Nanobody substitutions against a Paludibacter DUF5689 protein

The target was a DUF5689 domain-containing protein from Paludibacter, possibly just one domain of it.

Target sequence: MKQKFVMGLMLLSVLLLSSCQKDTWRQGTLDYKFTPTTSRTGYFEERQVAYPEDISITGYANQINDFSFLGSVVEVTGDLVAGDVIRGLVIDIDGLEPYTFSNIPVYKNGEVITIADSRNNVAFYNFMMNAFNHMRNTGKQDIIVSAYLQDRYGYAVPGARVEVNIYNDLDVNVND

Starting nanobody, numbered sequentially: EVQLVESGGGLVQAGGSLRLSCVASGISDPTPYMAWYRQPPGNERDWVATIINDRTKYADSVKGRFTVSRDNAKNTLYLQMNSLEPEDTATYYCWDSEYLIWGQGTLVTVSS

The two are predicted to dock like this:
């Protein structure tokens, strides 16, 4: 019993020191792919919920201890036709003021449109930084994207599959 | 030309209620996104509530006390404010996302 107890204390001390020395920062990602279909009024909406456990990192890690926001890009694509307009696009993250976009004209069928890039848009950078700070504090990120799709004449475009993709880069603290 | 006109502000005792209106003129179709903001005396403008199509969203400080709604036939956005507190004292502004415009504001004063 005494030898087991002494060995257990030494192993616990080594584990504590090793844990403190083994945490590292790695690049991680948390990407959303929204693929809603427009209604009869051209409206589309999709909700997703993410958790810190959903953050992808390269290699193996025992656990995620912390994360911080590095950058974000938003793209729209899908069943888009030249002359269409995406109207009233909103990124609505629980706990934050919603982020809104100006109308997004479509110039080519099926094009991929970058509508926000945190590297050149301070307001968008701050919105997404606050979103990940909120996620750290609450344990989740609850997000709704929504808009209307209209054609070149202003009529609703029903039954279209629209993709809204949000690519997030994070710095992630992990234990190996 | 699109204009937003807020009304319904005034002086009210703590615990009281007010209903604000924002009438949009010069538009033919309802805007997808409209919001209420407020500016307390000597402070920056803060977000209060948003309506997005049929969804509503609120700042934490007003959840359960304030209700945003709209009447698309009248192009009018409403803010029902209940259980008012002295901290709710501010000029309240209406925002329209499509035209990127503010109203002139309506003052709400909540006395203790």

All structures and effects described here are a model's predictions, unverified by measurement.

The first mutant was R55Q in CDR2. The binder's R55 formed salt bridges with target E45 and D92, lay against I144 and hydrogen-bonded to S146. For this binder, R55Q was predicted to hinder binding severely. No reliable pose emerged, probably because neutral glutamine cannot replace a positive charge beside those acids.

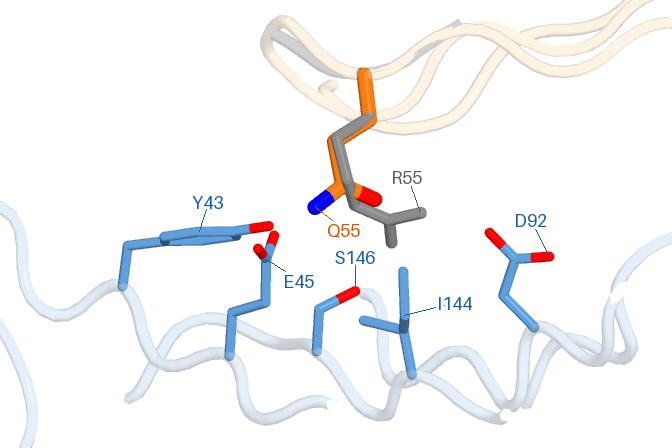
R55Q overlaid on the earlier pose, with the old side chain gray, the new one orange, and target E45, D92, I144 and S146 blue. In every panel, a dashed line is a polar contact in that particular model; the text follows the consensus of the predictions, so the two can differ.

Y33Q+T50D changed the binder's Y33, which rested on target V90, P98 and T100, and T50, which touched P98. Modeling suggested much looser binding than the starting design. The nanobody could not be placed with confidence. Polar replacements plausibly suit this mostly nonpolar patch poorly, though either could be responsible.

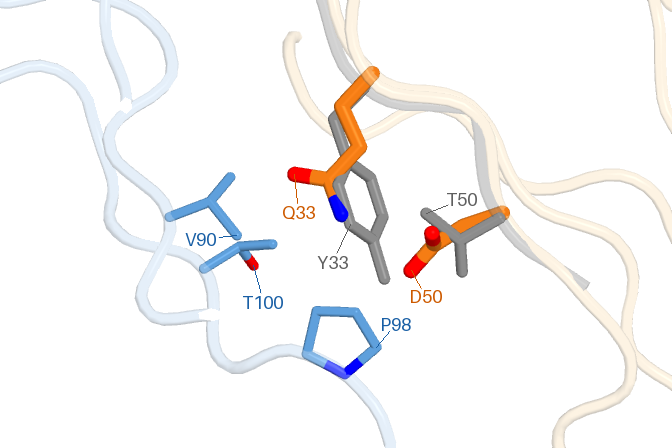
Y33Q+T50D overlaid on the earlier pose, with target V90, P98 and T100.

D29Y+L100G replaced binder residues in CDR1 and CDR3 that had no consistent target contact. It came out as likely tighter and became the current lead. Neither new residue engaged the target steadily, while binder T50 eased off target P98 and binder R55 lost its hydrogen bond to S146. The contacts do not explain the gain.

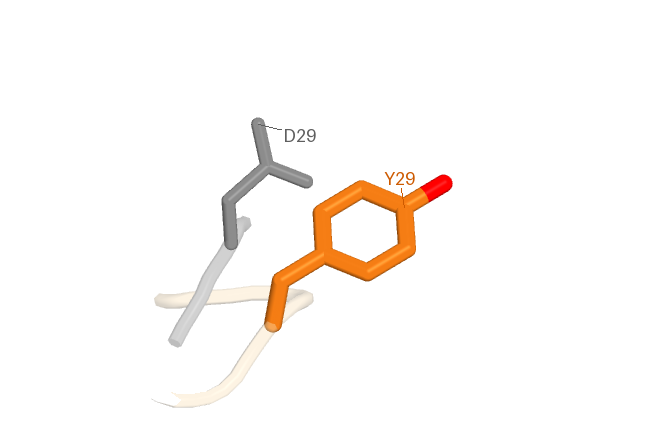
D29Y, with no target residue near enough to draw.

N53Y+E98I altered binder N53, which touched target Y43 and hydrogen-bonded to Y148, and binder E98, which paired with target R87. As a result, much predicted affinity was lost. There was no dependable pose to inspect, so crowding at position 53 and the missing salt bridge were both possible causes.

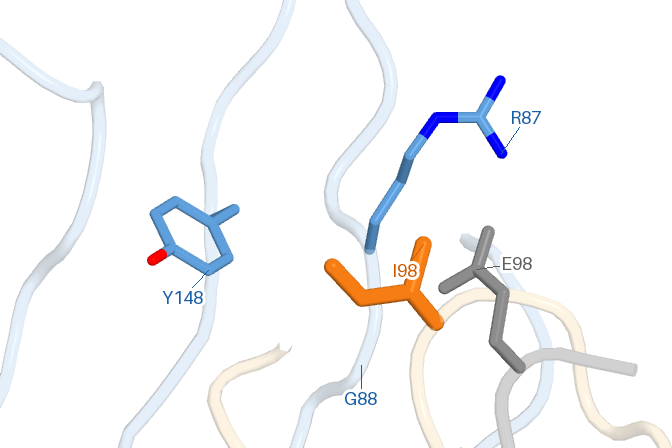
E98I beside target R87, G88 and Y148.

In T50Y+I52V, the binder's threonine had only grazed target P98, while the isoleucine covered V90, D92 and P98. The pair seemed to hurt binding in the model. Y50 contacted target P98 and hydrogen-bonded to D92, but V52 merely brushed Y43 and S146, and binder Y33 and K57 came off P98. The new hydrogen bond apparently did not repay the lost packing.

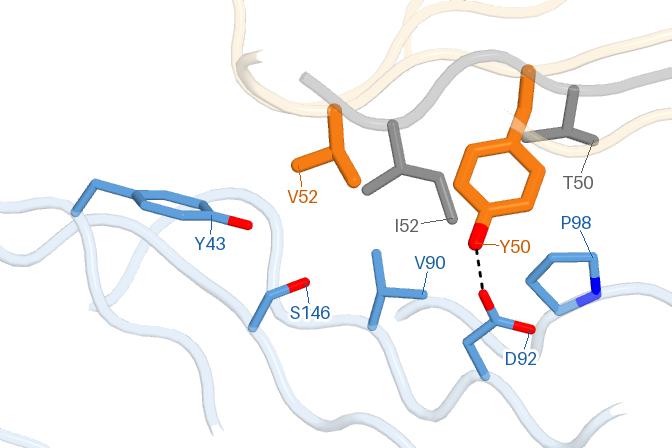
T50Y+I52V with target Y43, V90, D92, P98 and S146.

Next came P32I+K57L. Binder P32 sat against target G88 and Y148, while K57 bridged to D92, touched P98 and hydrogen-bonded to the backbone of I93 and L96. These substitutions were predicted to hinder binding greatly, and no convincing complex formed. Leucine can make none of lysine's polar interactions, a likely cost, although losing the rigid proline may also have mattered.

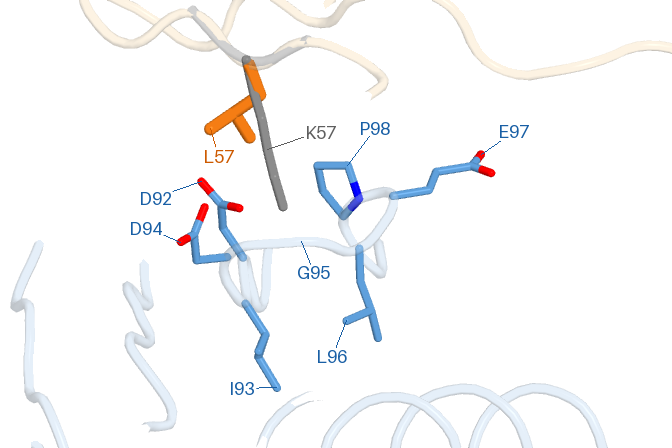
K57L overlaid on the earlier pose, with target D92, I93, L96 and P98.

S97V+E98I changed neighbors in CDR3: S97 had no regular partner, and E98 held the salt bridge to target R87. The modeled complex suggested tighter binding, making this the current lead. V97 settled on target G88 and T100, and I98 on R87 and Y148. Binder Y33 shifted from target P98 and T100 toward Y43, G88 and S146. Nonpolar packing seemed to outweigh the exposed ion pair. E98I was tolerable here, which cast suspicion on N53Y in the earlier pairing.

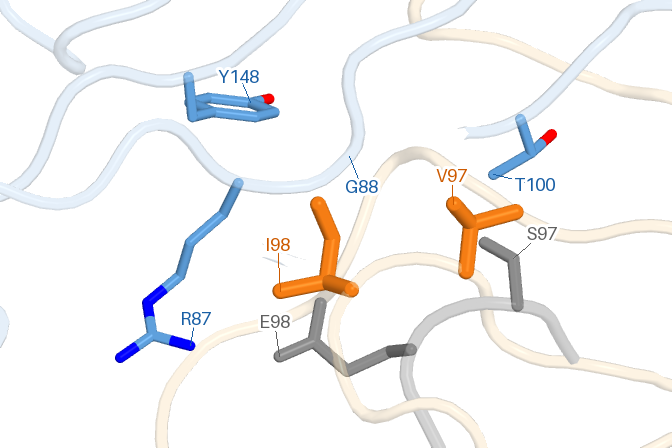
S97V+E98I with target R87, G88, T100 and Y148.

Y33F removed a hydroxyl from CDR1. The tyrosine now lay across target Y43, G88, V90, S146, A147 and Y148, hydrogen-bonding to the S146 side chain and the backbone of S146 and A147. The mutant was computed to be far tighter and became the current lead. F33 kept the same packing partners. Binder Y29, P30 and I52 gained contact with target R87, Y148 and D92 respectively, although I98 left Y148. Burying the hydroxyl may have cost more than its hydrogen bonds returned.

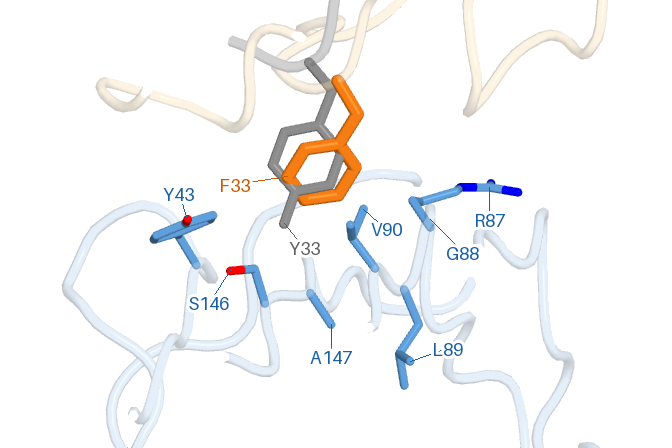
Y33F among target Y43, G88, V90, S146 and A147.

F33Y+I98E restored two starting residues. Binder F33 occupied the patch just described, and I98 leaned on target R87, with a backbone hydrogen bond to N103. Predicted affinity fell sharply as a result. Y33 regained a hydrogen bond to target S146 but packed only against G88 and V90, while E98 skimmed R87 without rebuilding the salt bridge. Both sites appeared to prefer nonpolar groups, though their shares could not be separated.

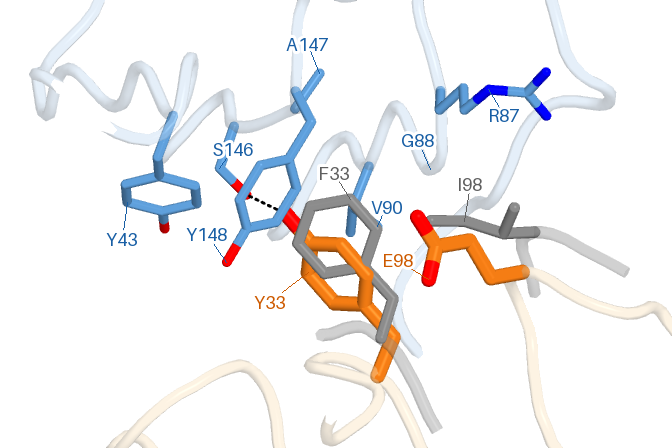
F33Y+I98E with target Y43, R87, G88, V90, S146 and Y148.

Y29E+V97A replaced binder Y29, by now against target R87 and Q150, and V97, which sat on T100. This seemed to hurt modeled binding badly. E29 found no stable partner despite the nearby arginine, A97 made only glancing contacts, and binder F33 slid from target Y43 and S146 toward T100. The smaller side chains probably gave that ring less support.

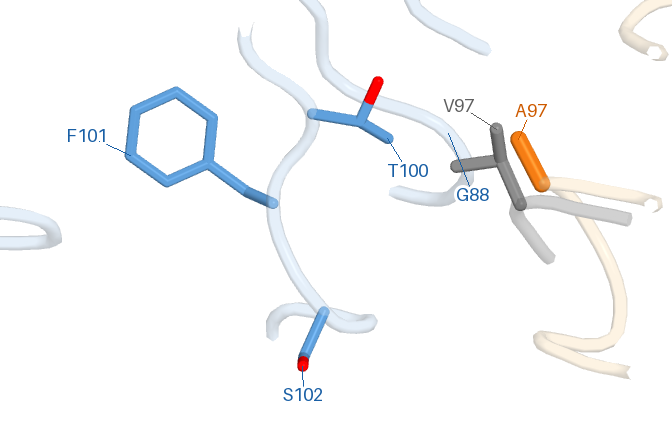
V97A near target G88, T100, F101 and S102.

F33Y+I98F returned the hydroxyl to the binder ring lying over target G88 and V90, and swapped the isoleucine on target R87 for an aromatic. The combination was predicted to hinder binding strongly. F98 reached target R87 and Y148, but Y33 retreated to V90 and T100, and binder Y29 and P30 lost R87 and Y148. Given the Y33F result, the hydroxyl could explain this without F98 being at fault.

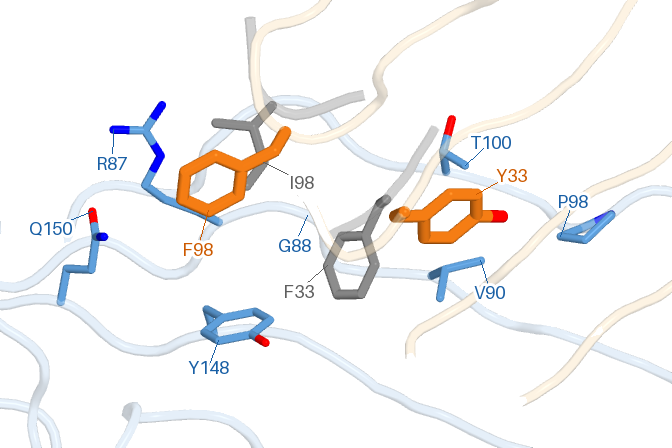
F33Y+I98F with target R87, V90, T100 and Y148.

V97S changed only the binder valine resting on target T100. The model suggested much looser binding than the current lead. S97 scarcely reached target G88, binder F33 lost Y43 and G88, and P30 lost Y148. This isolated the valine's value: its branched nonpolar side chain probably helps seat CDR1 as well as making its own contact.

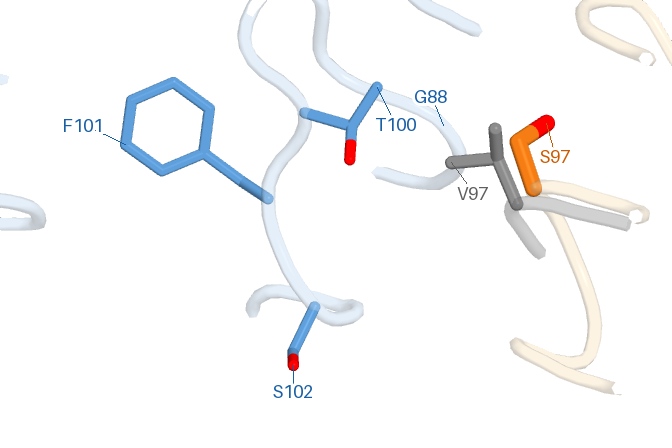
V97S near target G88, T100, F101 and S102.

P32A+R55L replaced the binder proline on target Y148 and the arginine that paired with E45 and D92 and touched I144. It came out as likely far looser, with no trustworthy pose. As with R55Q, removing the positive charge could be explanation enough, so little could be concluded about P32A.

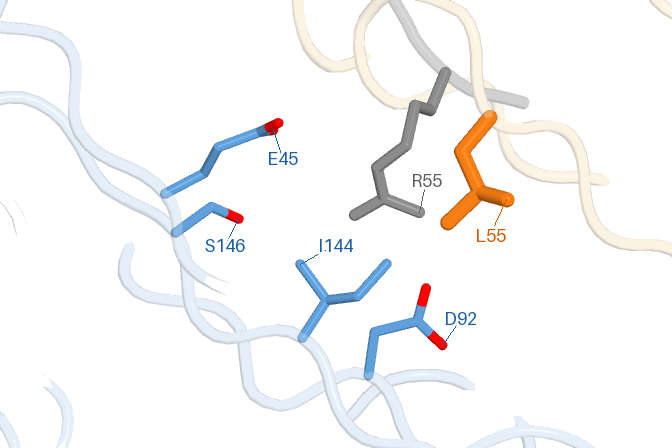
R55L with target E45, D92, I144 and S146.

Y29E+I98R changed two binder residues flanking target R87, with Y29 also touching Q150 and I98 making a backbone hydrogen bond to N103. A large amount of predicted affinity was lost, and the binding geometry was uncertain. R98 may have repelled target R87, while E29 gave up the aromatic surface.

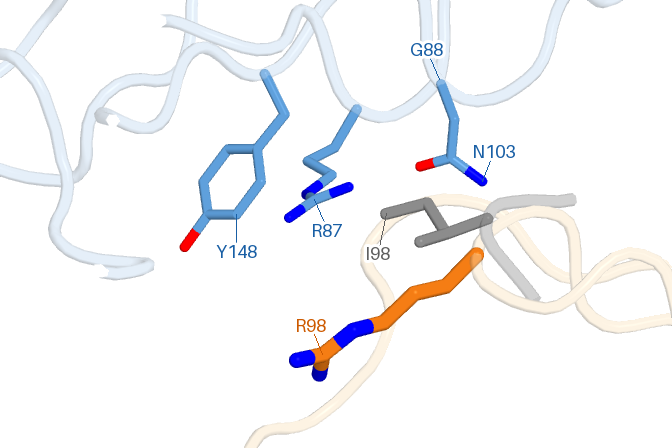
I98R overlaid on the earlier pose, with target R87, G88, N103 and Y148.

P30S+N53W altered binder P30, against target Y148, and N53, against Y43. In the prediction, the pair seemed to hurt binding considerably. S30 held no lasting contact and W53 only brushed target Y43 and Y148. Binder Y29, R55 and K57 lost packing on R87, E45 and D92 respectively. Tryptophan may have displaced CDR2, or serine may have slackened CDR1.

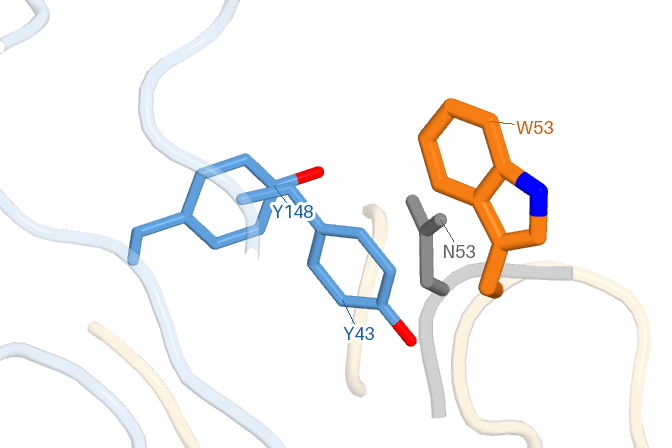
N53W beside target Y43 and Y148.

The best design overall was D29Y+Y33F+S97V+E98I+L100G, predicted to bind far better than the start, with a confidently modeled interface.

Final sequence: EVQLVESGGGLVQAGGSLRLSCVASGISYPTPFMAWYRQPPGNERDWVATIINDRTKYADSVKGRFTVSRDNAKNTLYLQMNSLEPEDTATYYCWDVIYGIWGQGTLVTVSS

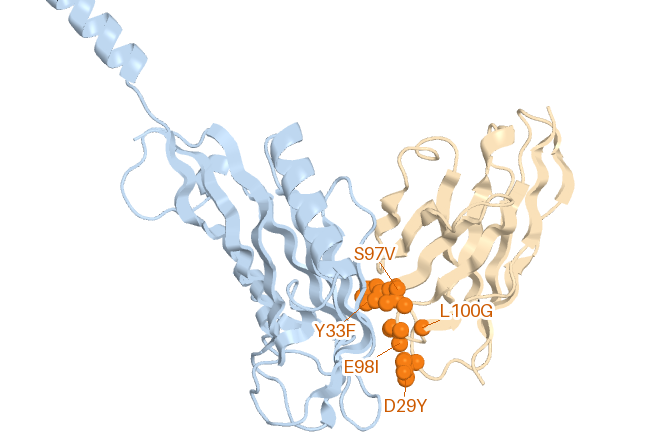
The final complex, with the target pale blue, the binder pale orange and the substituted side chains as orange spheres.

For this target, the predictions favor a nonpolar center: binder F33 across target Y43, G88, V90 and S146 through Y148, supported by V97 on T100. They also favor positive charge in CDR2, with R55 facing target E45 and D92, and K57 facing D92 and the nearby backbone. Single substitutions back F33, V97 and R55. The evidence for K57, for Y29 and I98 around target R87, for P30 and P32 on Y148, and for I52 on V90 comes only from paired changes. Framework Y37 and W47 contacted target E97 but were never varied.

The predictions argue against a hydroxyl on the ring at binder position 33, a small or polar residue at 97, and a neutral one at 55. More tentatively, they discourage removing the charge at 57, putting charges at 29 or 98, and adding bulky aromatics at 50 or 53.